# Mutating a minibinder against an Aerococcus glucose transporter subunit

The target is the PTS glucose transporter subunit IIABC from Aerococcus, possibly a single domain of it. The binder is a 64-residue helical minibinder.

Target sequence: MFEFLKRKKEEPKKVNVRAFVEGDFVPLEEVSDPVFAQKMLGDGFALEPTDGRVKAPIAGRVNTVFPTKHAIGITTDDGIEVLLHLGFDTVNLEGKPFSSNVKEGDRVEVGDLLSTMDVEMIRQSEEASTTCALVFTNGQDKIANLDYEASGHVQVSDIVCTVTLK

Starting binder: MEAFIEMLIEHEESEFTKFVSRVVKTYLKAAGVEGVEEFNLVESLRDPESREAVKEALKKILLK

The target site combines hydrophobic residues, including Val35, Met40, Leu41, Phe66 and Leu83, with polar Thr64 and His70 and acidic Asp33, Glu81 and Glu104. Nothing here is measured: all structures and effects on binding are computed predictions. Each step makes one mutation in the incumbent, the best design so far, and is compared with it.

## 1. F19H

Binder Phe19, in helix 2, becomes histidine. Its contacts are unknown because the starting design has no reliable placement on the target. Predicted affinity is lower, and the start remains the incumbent. The variant's placement is also uncertain, though lost hydrophobic surface may explain the decline.

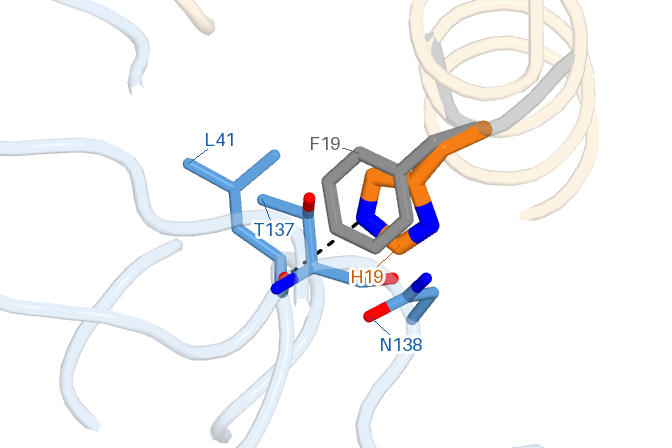
F19H near target Leu41, Thr137 and Asn138, with the old binder overlaid on the new pose; in close-ups the old side chain is gray, the new one orange and target residues blue. Throughout, dashed lines are the polar contacts of just the one model drawn; the description keeps to bonds found in a majority of the models.

## 2. L62T

Threonine replaces Leu62 in binder helix 4, whose partners are likewise unresolved. The modelled interaction gets weaker, so leucine stays. No dependable pose emerges, but a short, polar, β-branched residue could cost both packing and helix stability.

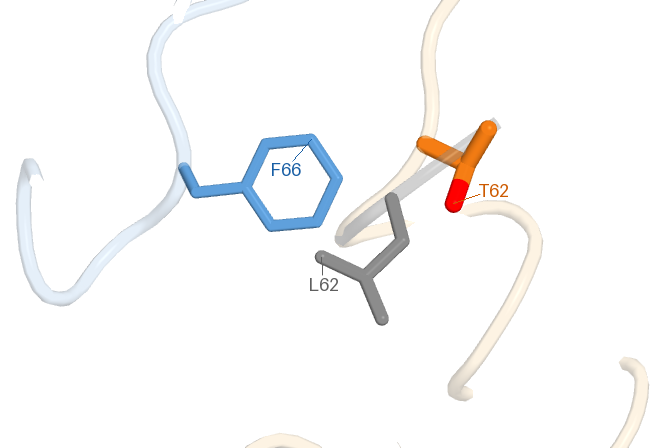
L62T beside target Phe66, with the old binder overlaid on the new pose.

## 3. F16W

Phe16 in binder helix 2, with no assignable contacts, becomes tryptophan. Predicted affinity is about the same, and the incumbent stands. Trp16 does have defined contacts, lying against target Thr64, Pro67 and Glu104 while its backbone hydrogen-bonds to Glu104, but they bring no clear advantage.

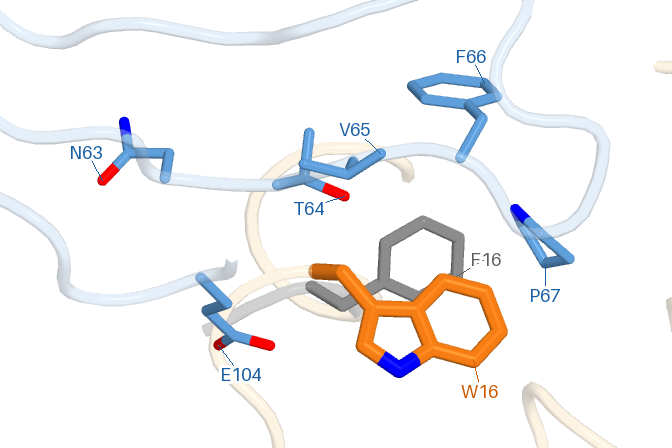
F16W with target Asn63 through Pro67 and Glu104.

## 4. A30Y

Binder Ala30, further along helix 2 and without known partners, becomes tyrosine. The modelled interaction weakens, and alanine is retained. The ring may be too bulky, although the uncertain pose cannot confirm this.

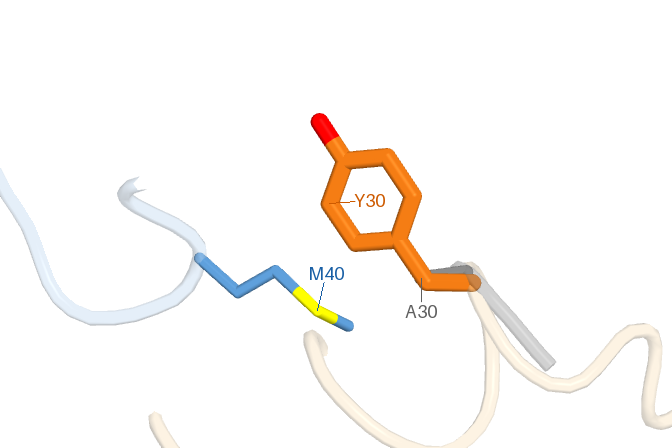
A30Y near target Met40, with the old binder overlaid on the new pose.

## 5. K64Y

Tyrosine replaces Lys64, the binder's terminal loop residue, whose contacts are undetermined. Predicted affinity falls, so lysine stays. Placement remains unreliable, but removing a positive charge may be unfavorable against this acidic target.

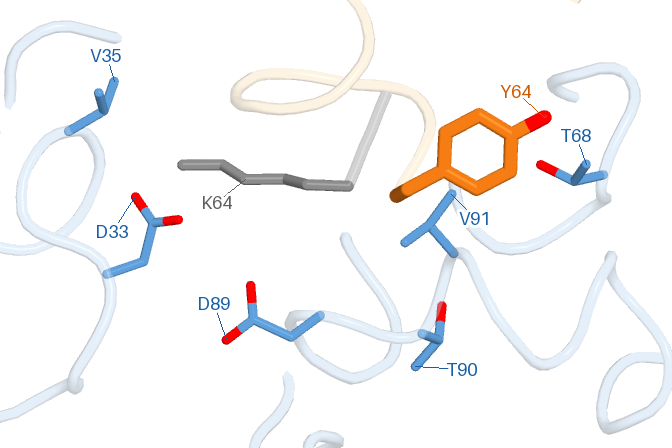
K64Y with target Asp33, Val35, Thr68 and Asp89 through Val91.

## 6. E15Q

Glu15 in binder helix 2, also without defined contacts, becomes neutral glutamine. The modelled interaction is essentially unchanged, and the mutation is not kept. The pose is still unresolved, and this charge seems to matter little in this background.

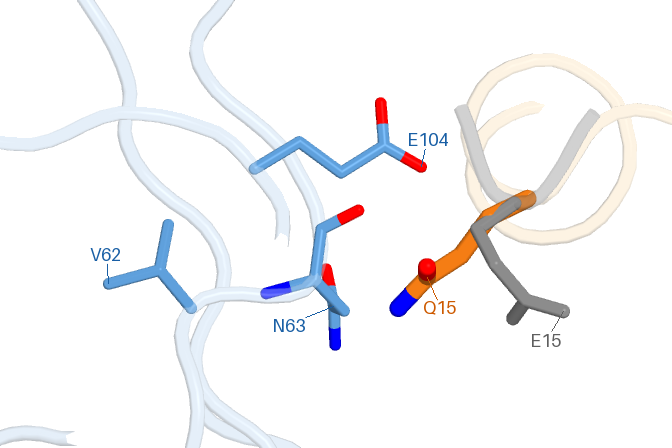
E15Q near target Val62, Asn63 and Glu104.

## 7. L62F

Binder Leu62, its partners still unknown, becomes phenylalanine. Predicted affinity holds about level, leaving the incumbent in place. There is no trustworthy pose, but the contrast with threonine suggests that the position prefers a sizeable hydrophobic residue.

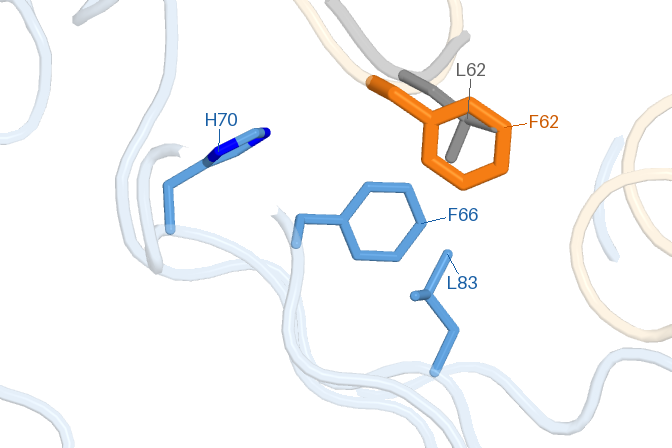
L62F with target Phe66, His70 and Leu83.

## 8. F16H

Histidine replaces binder Phe16, which has no established contacts. The modelled interaction gets much stronger, and this variant becomes the incumbent. The binder now has a defined pose. His16 rests against target Thr64 and hydrogen-bonds to it, while its backbone bonds to Glu104 and the backbone of Asn63. A compact, polar ring probably suits Thr64 better than phenylalanine or tryptophan does.

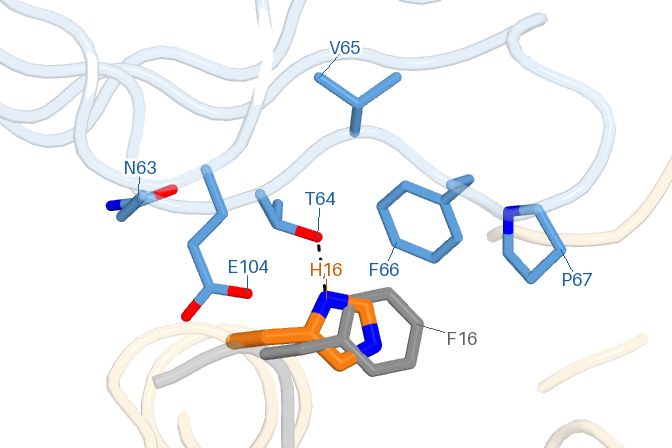
F16H with target Asn63 through Pro67 and Glu104.

## 9. L62M

In the incumbent, Leu62 touches target Phe66 and Leu83, and its backbone hydrogen-bonds to His70. With methionine there, predicted affinity is lower, so leucine stays. Met62 keeps Phe66 and the His70 bond but trades Leu83 for Pro67. Binder Phe4 and Val20 lose target Phe66, and binder Lys64 loses Phe36. New contacts from binder His16 to Glu104 and Phe19 to Glu81 apparently cannot offset the looser hydrophobic packing.

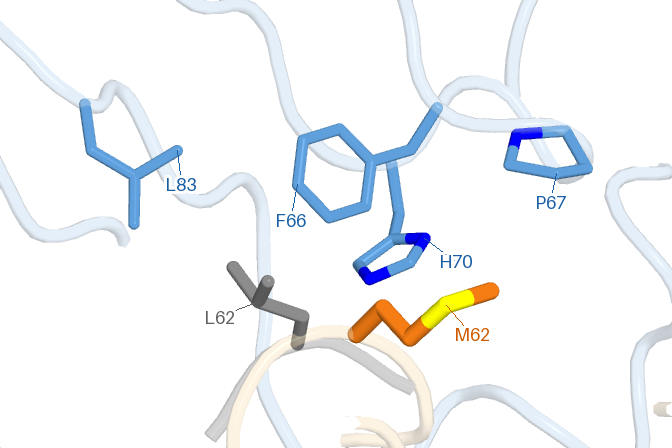
L62M with target Phe66, Pro67, His70 and Leu83.

## 10. S14Y

Ser14, in a binder loop, only grazes target Glu104 and is changed to tyrosine. The modelled interaction becomes far weaker, and serine remains. The binder can no longer be placed reliably, perhaps because the loop cannot accommodate a large ring.

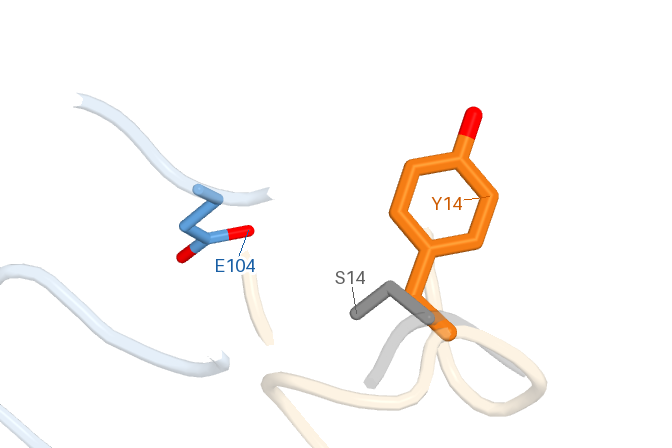
S14Y beside target Glu104.

## 11. T26Y

Tyrosine replaces Thr26 of binder helix 2, which lies against target Leu41. Predicted affinity drops sharply, and the mutation is discarded. The pose becomes uncertain, suggesting too little room for tyrosine between the helix and the target.

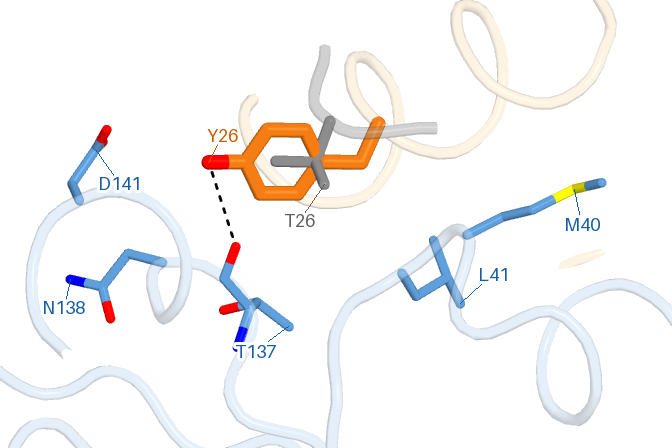
T26Y with target Met40, Leu41, Thr137, Asn138 and Asp141.

## 12. S14R

Binder Ser14, at the fringe of target Glu104, becomes arginine. The modelled interaction is weaker, so the incumbent holds. Arg14 finds no lasting partner. Binder His11 gains contacts with target Thr64 and Glu104, but His16 loses its packing and hydrogen bond with Thr64, and binder Glu15 approaches the like-charged Glu104. Both replacements suggest that a small residue here helps position the start of helix 2.

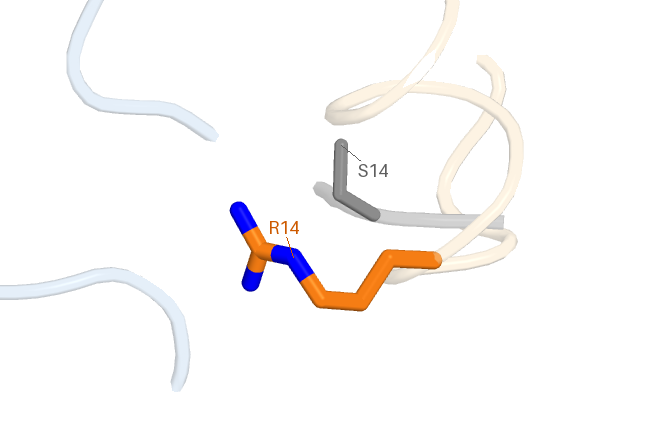
S14R, with the old binder overlaid on the new pose and no target residue close enough to draw.

## 13. L63E

Leu63, in the binder's terminal loop, lightly brushes target Phe66, His70 and Val91. Changing it to glutamate gives much lower predicted affinity, and leucine is kept. The defined pose disappears, plausibly because a carboxylate is poorly suited to these largely nonpolar surroundings.

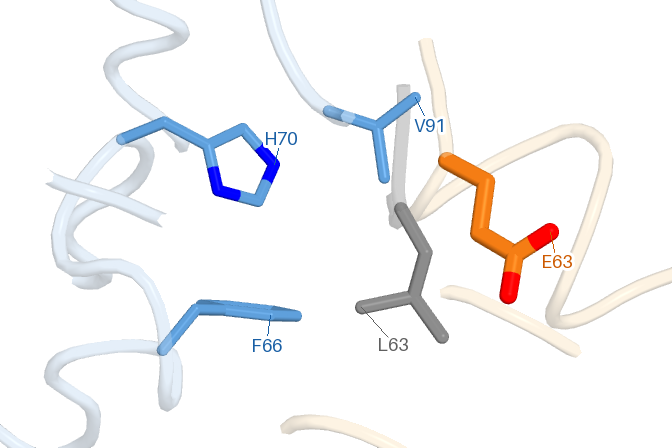
L63E with target Phe66, His70 and Val91.

## 14. F4Y

Phe4 in binder helix 1 sits against target Phe66 and Pro67 and becomes tyrosine. Predicted affinity is much higher, and the incumbent now carries F4Y+F16H. Tyr4 retains only Pro67. Binder Phe19 gains target Phe66, and binder Lys60 and Ile61 reach Val35, while the His16 backbone loses its bond to Glu104. The new hydroxyl shows no hydrogen bond to the target, so the benefit may come from a reseating of the binder.

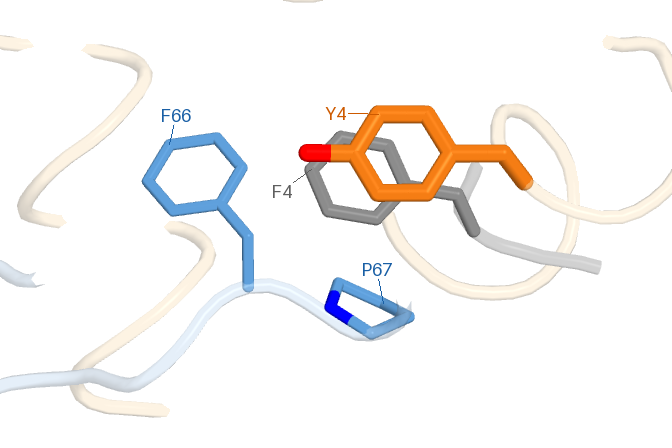
F4Y beside target Phe66 and Pro67.

## 15. F19M

Methionine replaces binder Phe19, which contacts target Asn63, Thr64, Phe66, Gly73 and Leu83. The modelled interaction gets weaker, and phenylalanine stays. Met19 reaches only Thr64 and Phe66, and binder Leu62 also loses Leu83. A broad nonpolar ring seems to fill this surface better than a flexible chain or the polar histidine tried earlier.

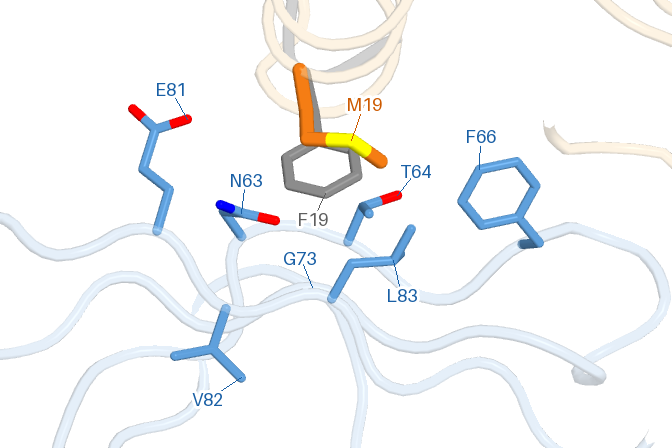
F19M with target Asn63, Thr64, Phe66, Gly73 and Glu81 through Leu83.

## 16. I61W

Ile61 in binder helix 4 touches target Val35 and Leu41 and becomes tryptophan. Predicted affinity is far lower, so isoleucine remains. Trp61 keeps only Val35. Binder Lys64 gains backbone bonds with target Asp89 and Thr90, but Lys60 loses Val35, Leu62 loses Leu83, and the Glu15 backbone loses its bond to Glu104. The large indole probably displaces its neighbors from the target.

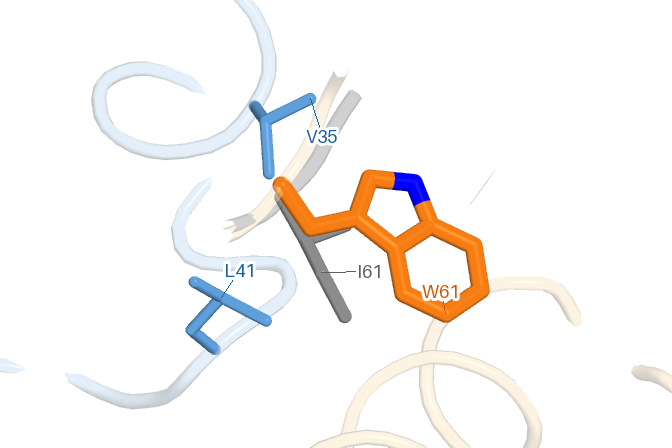
I61W with target Val35 and Leu41.

## 17. A57I

Isoleucine replaces Ala57, a residue of binder helix 4 with no persistent target contact. The modelled interaction gets stronger, and A57I joins the incumbent. Ile57 also makes no consistent contact. Elsewhere, binder Lys64 gains a backbone-to-backbone hydrogen bond with target Asp89, and binder Tyr27 loses Val35. These shifts do not clearly explain the gain, which may reflect better packing within the binder.

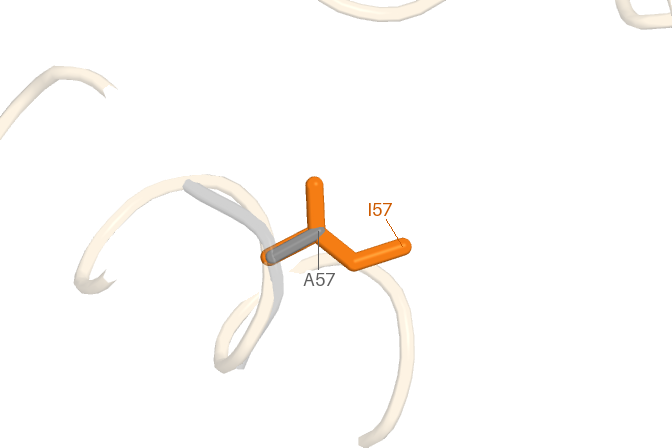
A57I, with no target residue close enough to draw.

## 18. T26V

Binder Thr26 now touches target Leu41 and hydrogen-bonds to the backbone of Thr137. Substituting valine leaves predicted affinity about the same, and threonine is retained. Val26 keeps Leu41 without the hydrogen bond. Together with the tyrosine result, this suggests that size matters more here than the hydroxyl.

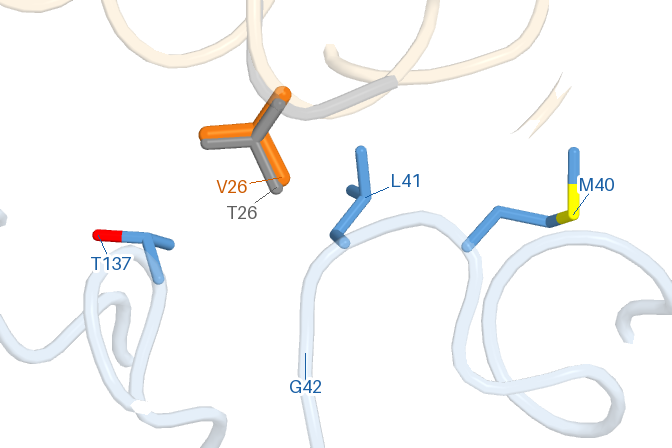
T26V with target Met40, Leu41, Gly42 and Thr137.

## 19. H16Y

Tyrosine replaces binder His16, which hydrogen-bonds to target Thr64 and rests against Thr64 and Phe66. The modelled interaction is much weaker, so histidine stays. Tyr16 touches Thr64, Phe66 and Glu104 but lacks the hydrogen bond. Binder Glu15 loses its packing with Glu104, and binder Phe19 trades Phe66 for Glu81. Histidine likely offers a size and bonding geometry that the larger aromatics cannot match.

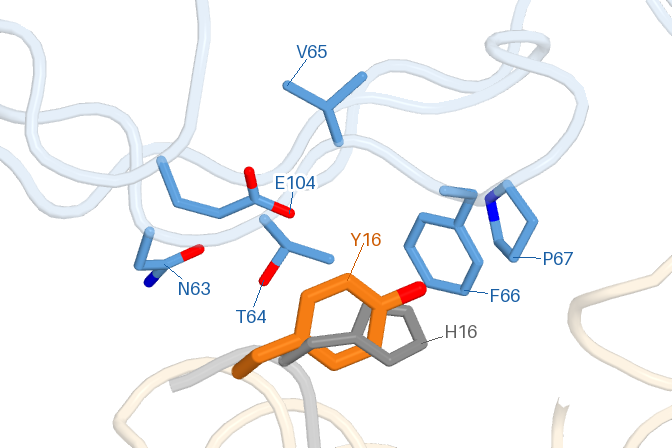
H16Y with target Asn63 through Pro67 and Glu104.

## The best design and what the target favors

The best design is F4Y+F16H+A57I, with a confidently modelled interface and much higher predicted affinity than the start.

Final binder: MEAYIEMLIEHEESEHTKFVSRVVKTYLKAAGVEGVEEFNLVESLRDPESREAVKEILKKILLK

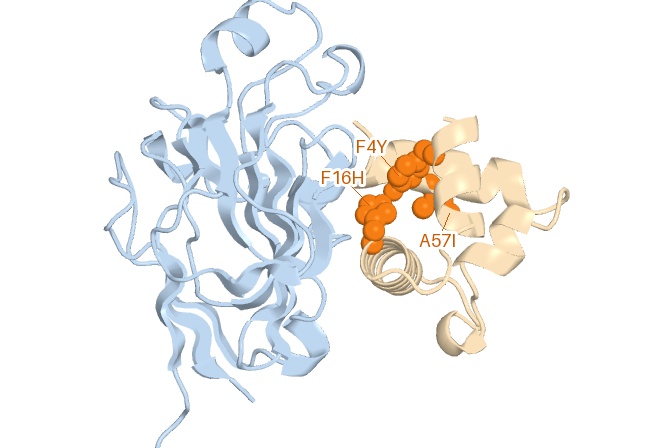
The final complex, with the target pale blue, the binder pale orange and side chains that differ from the start as orange spheres.

The predictions favor a binder whose helix 2 carries much of the interface. It works best with histidine at 16 to hydrogen-bond with target Thr64, phenylalanine at 19 to cover Phe66 and Leu83, and a compact threonine or valine at 26 against Leu41. Along the same helix, Val20 meets target Phe66, Val23 and Tyr27 meet Leu41, and Arg22 forms a salt bridge with Glu81, though no step tests these positions.

At the binder's C-terminal end, the predictions favor isoleucine at 61 against target Val35 and Leu41, and leucines at 62 and 63 against Phe66. Phenylalanine at 62 is tolerated in the starting background. Lysine at 64 supplies a salt bridge to target Asp33. Tyrosine at binder position 4 and isoleucine at 57 appear to help largely indirectly.

The predictions argue against bulky replacements at binder positions 14, 26, 30 and 61, larger aromatics at 16, methionine or the polar residues tried at 19 and 62, glutamate at 63, and tyrosine at 64. Overall, they favor closely fitting hydrophobic side chains around target Leu41 and Phe66, with a compact hydrogen-bonding partner for Thr64.